# Fitting a minibinder to 8-oxo-dGTP diphosphatase

A phenylalanine in the C-terminal tail of our target, 8-oxo-dGTP diphosphatase from Desulfomicrobiaceae, meets several strands of a 93-residue minibinder. Every structure and effect we discuss comes from computation, with nothing measured.

The target: MSAGIEAHVMLVVAGILARRGPEIFLARRPERKRLGGLWEFPGGKVDAGEGLHAALSRELTEELGITVRAACLWKSVEKRDRDSVLRLAVFHVASWEGEPVPREGQHVGWFSPRQALELPLVDVDAALLAELVRQHDQEGVWPFFCTG

The starting binder: EEESFSMVFFKDGKVFKLEFEKAFQIFDKNDNVRFRFILRDKNGEKKTYDLTVDQIYEILEKLEGKGVDPEDADFSDPEQKALEIDLFEKYSQ

Backbone model:
């Protein structure tokens, strides 16, 4: 029927929020959902016709009640499965207004990079976190790079 | 190869760009956030500029006021790049 004929592309945005420590903000997927109980960077699907930055702002407002003031695209990741392609655009959220609080009943928290690496993370998010930690160790300051 | 990076900012529903070689988040002991940018000046020399978000917005407003379209900024254009460098110099000193 449809296997191998045309891949369905799902666009997702995620935001890296950092504060002094440094500490990063992560959210745990609800137990009843796919990959429930695993931690991830907050974010969500891009709506049809929506720009990536608009999607990021909307998702973080919906999930956490914050207003994104500035964000920088850090990395785009593509993961292919049999009939689908996930495209994840990951942003450093440079500035926001408000305190991130769970608005959807999810568990959330601020973690040092070392603490975050010990969490049961979604595999893509674990790889992203490992790269951030590697860059932090290399540079001595929290990285804020954008892929052009 | 090329090591240019972009930071994209939201203001009034518009997207603005700045270009730099590297940027870092700097956290002070009072939880104030500054951003450290590394760019090359007119002489090709690496310079470091530490800016607050408000200072970054001032740079973006000046770029727009000088006719740099916020959604079409092109920092491979020598004139737009020179303007960006001048504004970083002004607001980081």
């Amino acid at each position: 029927m449809s296997a191998g004929i045309e891949a369905h592309v799902m666009l997702v945005v995620a935001g890296i929020l950092a504060r002094r420590g440094p500490e990063i903000f992560l959210a745990r997927r609800p137990e009843r959902k796919r990959l429930g109980g695993l931690w991830e960077f907050p974010g969500g699907k891009v709506d049809a016709g929506e720009g990536l930055h608009a999607a990021l702002s909307r998702e973080l407002t919906e999930e956490l009640g914050i207003t994104v003031r500035a964000a920088c695209l850090w990395k785009s990741v593509e993961k292919r499965d049999r009939d689908s392609v996930l495209r994840l655009a990951v942003f450093h959220v440079a500035s926001w207004e408000g305190e991130p609080v769970p608005r959807e009943g999810q568990h959330v928290g601020w973690f040092s990079p070392r603490q975050a690496l010990e969490l049961p993370l979604v595999d893509v998010d674990a790889a992203l976190l490992a790269e951030l930690v590697r860059q932090h160790d290399q540079e001595g300051v929290w990285p804020f790079f954008c892929t052009g | 190869e090329e090591e240019s990076f972009s930071m994209v900012f939201f203001k009034d529903g518009k997207v603005f760009k700045l270009e730099f070689e590297k940027a870092f988040q700097i956290f002070d002991k009072n939880d104030n956030v500054r951003f450290r940018f590394i760019l090359r000046d007119k002489n090709g020399e690496k310079k470091t500029y530490d800016l607050t978000v408000d200072q970054i917005y001032e740079i973006l407003e000046k770029l727009e006021g000088k006719g740099v379209d916020p959604e079409d900024a092109d920092f491979s254009d020598p004139e737009q790049k020179a303007l960006e460098i001048d504004l970083f110099e002004k607001y980081s000193q």

Each mutant is made from the baseline, the best design so far, and compared with it. Substitutions are always in the binder.

## The strands and neighbouring helix

Ser4 lies in a loop without steady target contact. If S4V were made, would predicted binding suffer? No, it holds steady. Valine finds no partner either, and although the binder's Gln25 loses side-chain contact with the target's Trp142, the baseline stays.

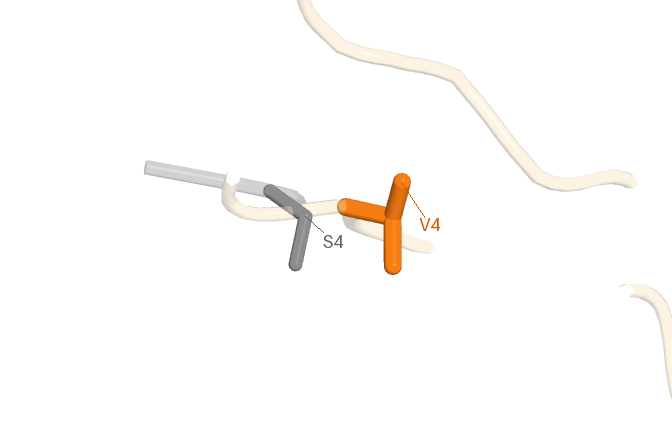
S4V, with no target residue near enough to draw; close-ups show old side chains in gray, new ones in orange and target residues in blue. These views use one predicted model apiece and draw its polar contacts as dashes; some don't hold up in repeat predictions, and the text doesn't count them.

On the target, Met7 touches Cys72 and Phe144, Val8 meets His53 and Ala71, Asp31 forms a salt bridge with Arg20, and Phe35 rests against Ala94 and Phe144. Would M7I, V8I, D31Y and F35A together change predicted binding? Yes, it is far weaker, with no reliable placement. Losing a charge pair and a ring could both matter, but we cannot separate them.

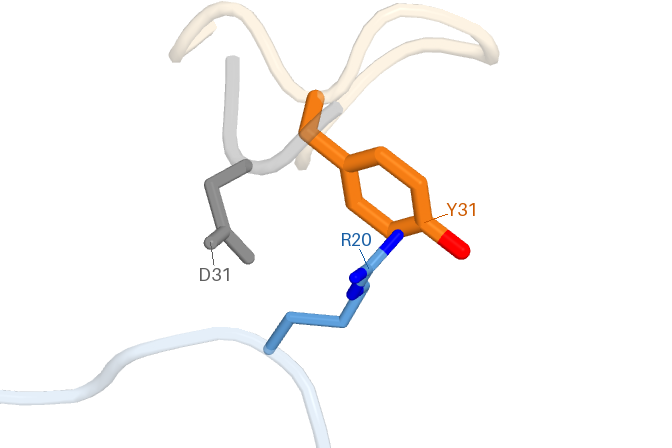
D31Y beside the target's Arg20, overlaid on the baseline pose.

Phe10 lies against the target's His53 and Val68, Ala23 pairs backbones with Phe144, and Asp28 and Asp31 respectively graze and salt-bridge Arg20. Were the binder to carry F10L, A23I, D28Y and D31H, how would it fare? Likely worse, and its pose is uncertain. Removing acids near an arginine is one possible cause.

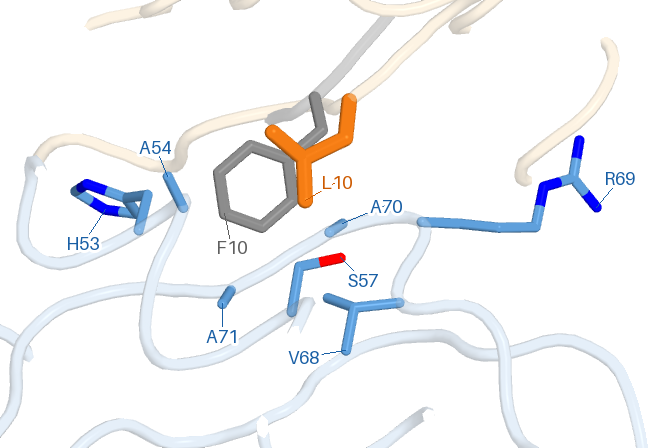
F10L near the target's His53, Val68 and Arg69.

Now combine F10L with F20A, N30D and F35Q. Phe20 touches the target's Cys146, Asn30 brushes Arg20, and Phe10 and Phe35 sit as before. Does this enhance predicted binding? No, it reduces it, leaving no dependable pose. The lost aromatic rings may have supported both fold and interface.

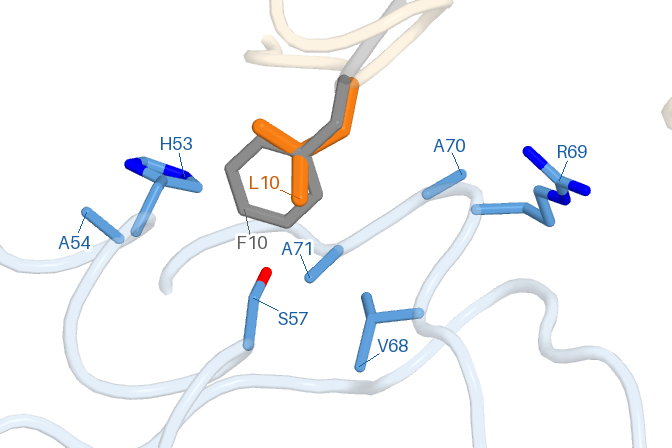
F10L with the target's His53, Ser57 and Val68.

Val53, on the binder's helix, touches the target's Ser95. If V53T were made, would modelled binding suffer? No, it stays about level, so we keep valine. The similarly shaped threonine only skims Ser95, and the binder's Ala23 and Gln25 lose some contact with the tail, apparently at little cost.

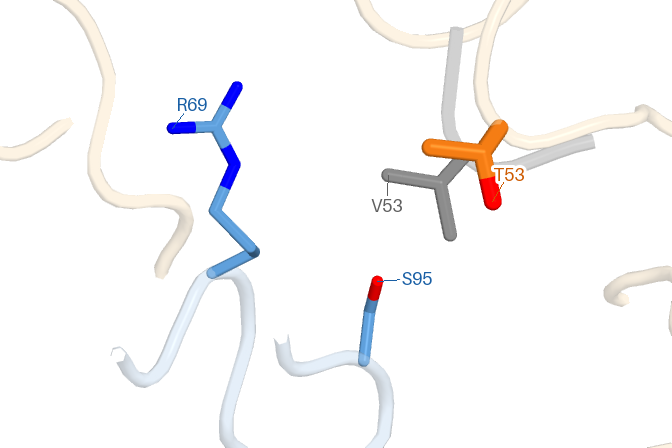
V53T near the target's Arg69 and Ser95.

## The second strand and the target's tail

Asp28 just grazes the target's Arg20. Would D28E make any difference to predicted binding? Yes, it becomes far weaker, and the binder cannot be placed with confidence. The charge is unchanged, and so faint a contact does not explain the loss.

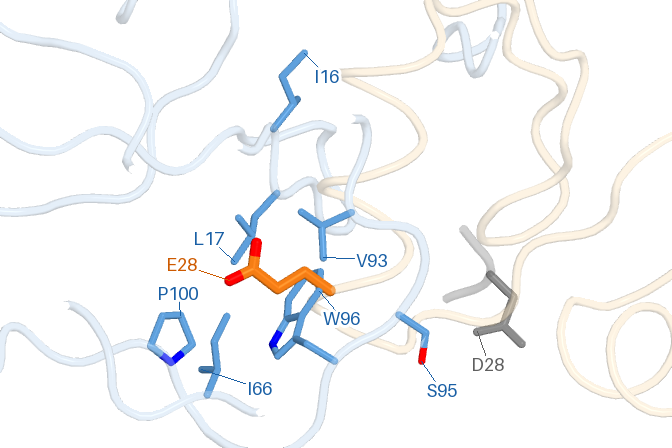
D28E overlaid on the baseline pose, with target residues including Leu17, Ser95 and Trp96.

Phe27 lies against the target's Ala18, Arg19 and Arg20. Were the binder to carry F27Y, how would it fare? Likely better, and this becomes our baseline. Tyrosine stays against Arg20 and hydrogen-bonds to its backbone, so the added hydroxyl plausibly supplies the gain.

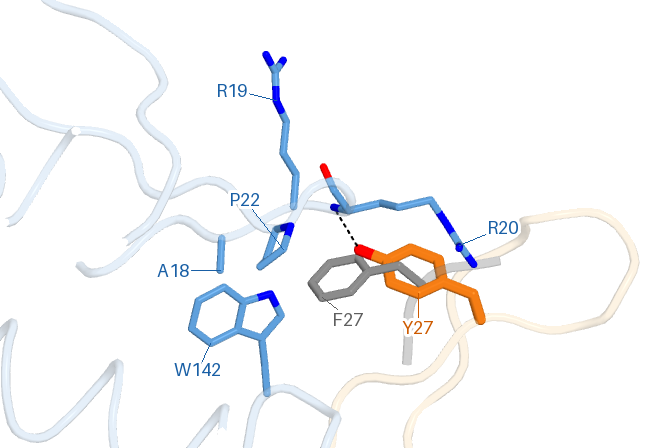
F27Y among the target's Ala18, Arg19, Arg20 and Trp142.

Ala23 touches the target's Phe144 and bonds to its backbone. Does A23M enhance computed binding? No, it reduces it. Methionine keeps both interactions, but the binder's Phe10 loses contact with the target's Ser57 and Arg69. Perhaps the extra bulk nudges the whole sheet.

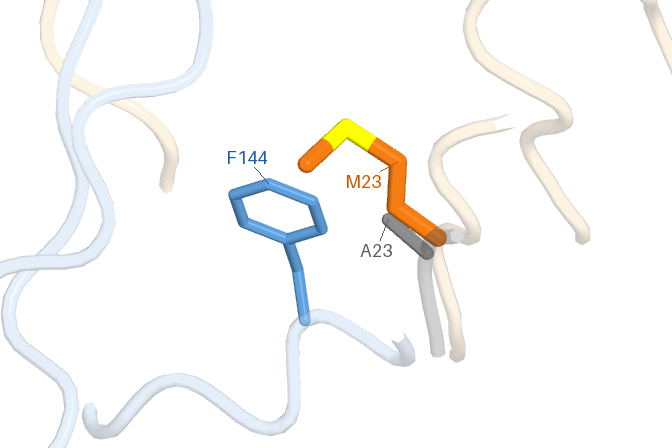
A23M beside the target's Phe144.

Gln25 pairs backbones with the target's Trp142 and touches Trp142 and Phe144, while Val15, Tyr49 and Ile59 have no steady partners. If V15E, Q25L, Y49F and I59V were made, would predicted binding suffer? No, it improves, and all four are carried forward.

Leu25 retains only the Phe144 contact, Glu15 brushes the target's His53 and Ala54, and Phe49 and Val59 stay clear. The binder's Tyr27 loses its bond to Arg20, so that bond seems dispensable here. Leucine should suit an aromatic neighbour, but no substitution can claim the credit alone.

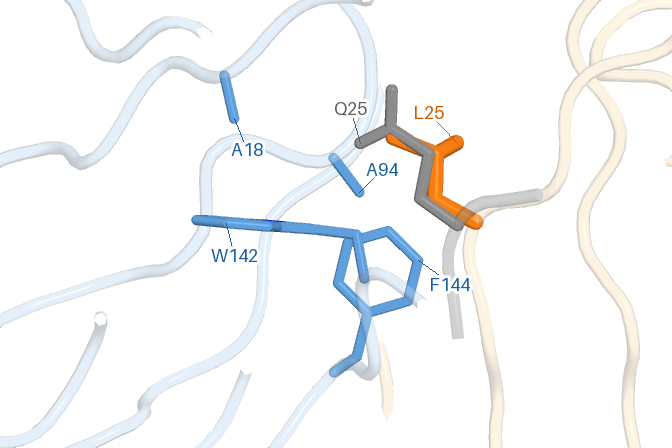
Q25L near the target's Ala94, Trp142 and Phe144.

Phe24 rests on the target's Val141 and Pro143. Would F24E leave the binder binding any differently? Yes, more strongly in the prediction, making it the new baseline. Glutamate keeps those neighbours, while the binder's Phe5 gains contact with Cys72, Ser6 bonds to the backbone of Gly148, and Ile26 reaches Val141. With no salt bridge to credit, we might infer that shedding the ring lets the strands settle.

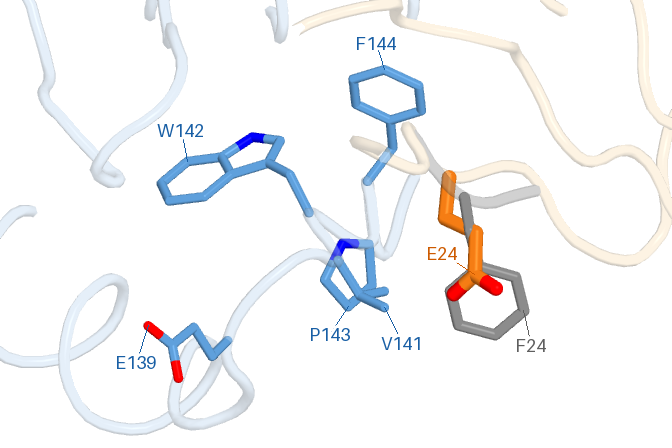
F24E beside the target's Glu139, Val141 and Pro143.

## The first strand and its surroundings

On the target, Phe5 now touches Cys72, Cys146 and Thr147; Met7 meets Ala70, Cys72, Ala94 and Phe144; Phe10 spans His53, Ser57, Val68 and Arg69; and Leu25 lies against Trp142 and Phe144. Were the binder to carry F5M, M7Q, F10M and L25F, how would it fare? Likely far worse, with no trustworthy pose. Reshaping so much nonpolar surface may spoil the fit.

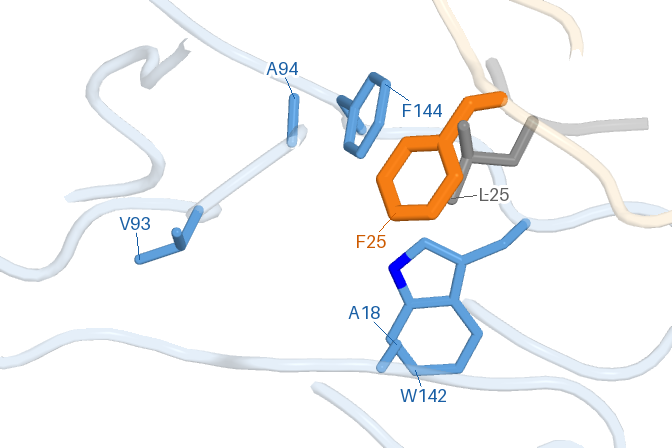
L25F overlaid on the baseline pose, near the target's Ala94, Trp142 and Phe144.

Met7 and Phe10 hold those same places, Glu24 touches the target's Val141 and Pro143, and Asp31 pairs with Arg20. Does combining M7K, F10I, E24Y and D31A enhance predicted binding? No, it falls sharply, and the placement is unreliable. Lysine brings charge into a nonpolar patch and alanine cannot form the salt bridge, though neither is tested alone.

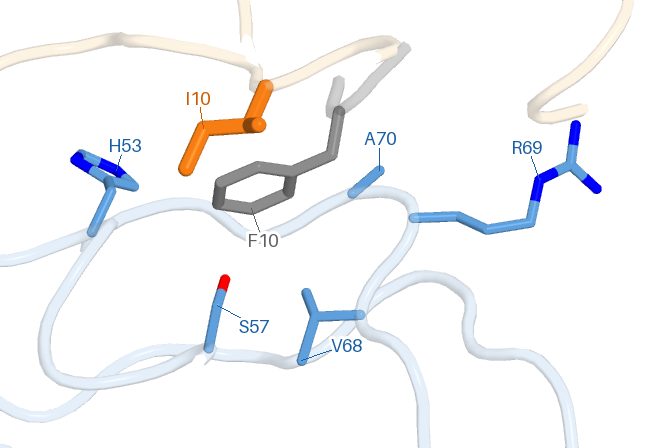
F10I near the target's His53, Val68 and Arg69.

Ser4 now grazes the target's Gly148, Phe9 touches Ala70, Tyr27 meets Arg20 and Gly140, and Asp31 bridges to Arg20. If S4Q, F9V, Y27H and D31E were made, would predicted binding suffer? Yes, severely. The binder shifts: Gln4 has no steady partner, Val9 only skims Arg69 and Ala70, and His27 moves to Trp142. Glu31 keeps the salt bridge, so that pairing evidently cannot hold the pose by itself.

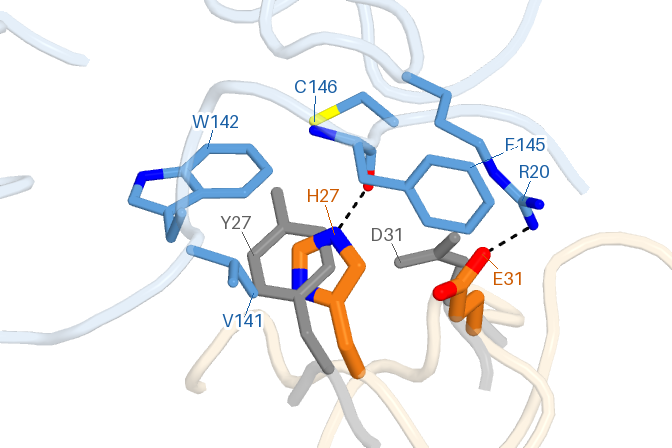
Y27H and D31E near the target's Arg20 and Trp142, with the baseline binder overlaid on the mutant's pose.

Glu1 has no lasting contact with the target. Would E1D alter predicted binding? No, essentially not, and the baseline stands. Aspartate is equally unengaged, as we might expect at a free end.

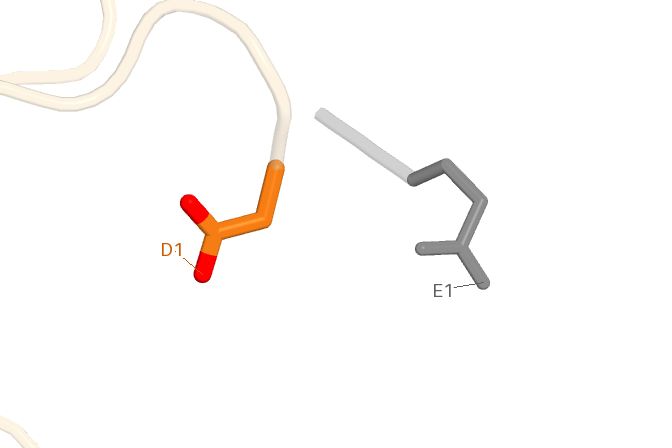
E1D, with the baseline binder overlaid on the mutant's pose and no target residue within drawing range.

Phe9 touches the target's Ala70. Were the binder to carry F9I, how would it fare? Likely far worse. Isoleucine still reaches Ala70, but the binder's Phe5, Ser6 and Met7 lose their respective contacts with Cys72, Gly148 and Ala94, and new contacts from its Phe20 and Asp54 do not compensate. The ring may position the first strand in a way that the smaller, branched isoleucine and valine cannot.

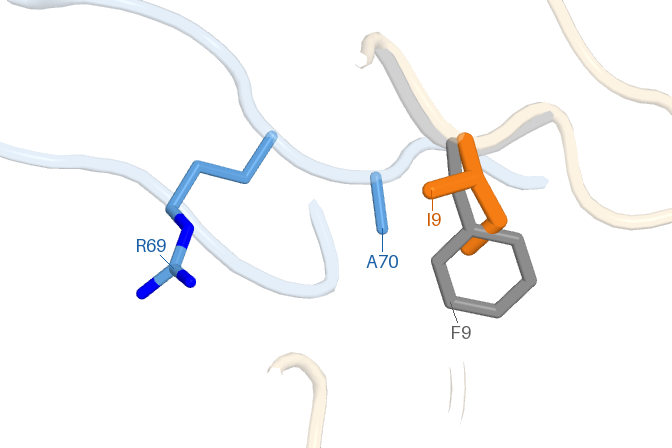
F9I beside the target's Arg69 and Ala70.

## The whole interface

The best design carries V15E, F24E, Q25L, Y27 from F27Y, Y49F and I59V. It is predicted to bind far better than the start, with a confidently modelled interface.

Its sequence: EEESFSMVFFKDGKEFKLEFEKAELIYDKNDNVRFRFILRDKNGEKKTFDLTVDQIYEVLEKLEGKGVDPEDADFSDPEQKALEIDLFEKYSQ

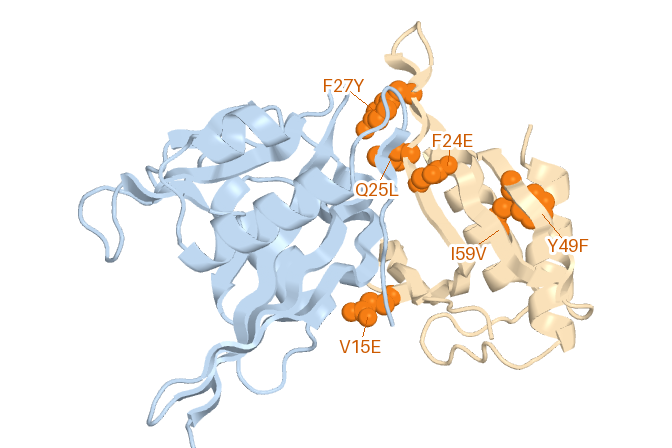
The final complex, target pale blue and binder pale orange, with side chains that differ from the start as orange spheres.

So what does this target want? The predictions favor two strands paired with its backbone: the binder's Ser6, Val8 and Phe10 with the target's Gly148, Ala71 and Arg69, and the binder's Ala23, Leu25 and Tyr27 with Phe144, Trp142 and Gly140. They favor nonpolar Met7, Leu25 and Phe35 around the target's Phe144, rings at binder positions 5 and 10, and Asp31 opposite Arg20, although these positions change only in groups.

Single substitutions give firmer guidance. The predictions favor phenylalanine at binder position 9, a small alanine at 23, glutamate over phenylalanine at 24, tyrosine at 27 and aspartate at 28, while positions 1, 4 and 53 tolerate the swaps tried. They count against isoleucine at 9, methionine at 23 and glutamate at 28, however harmless those look on paper.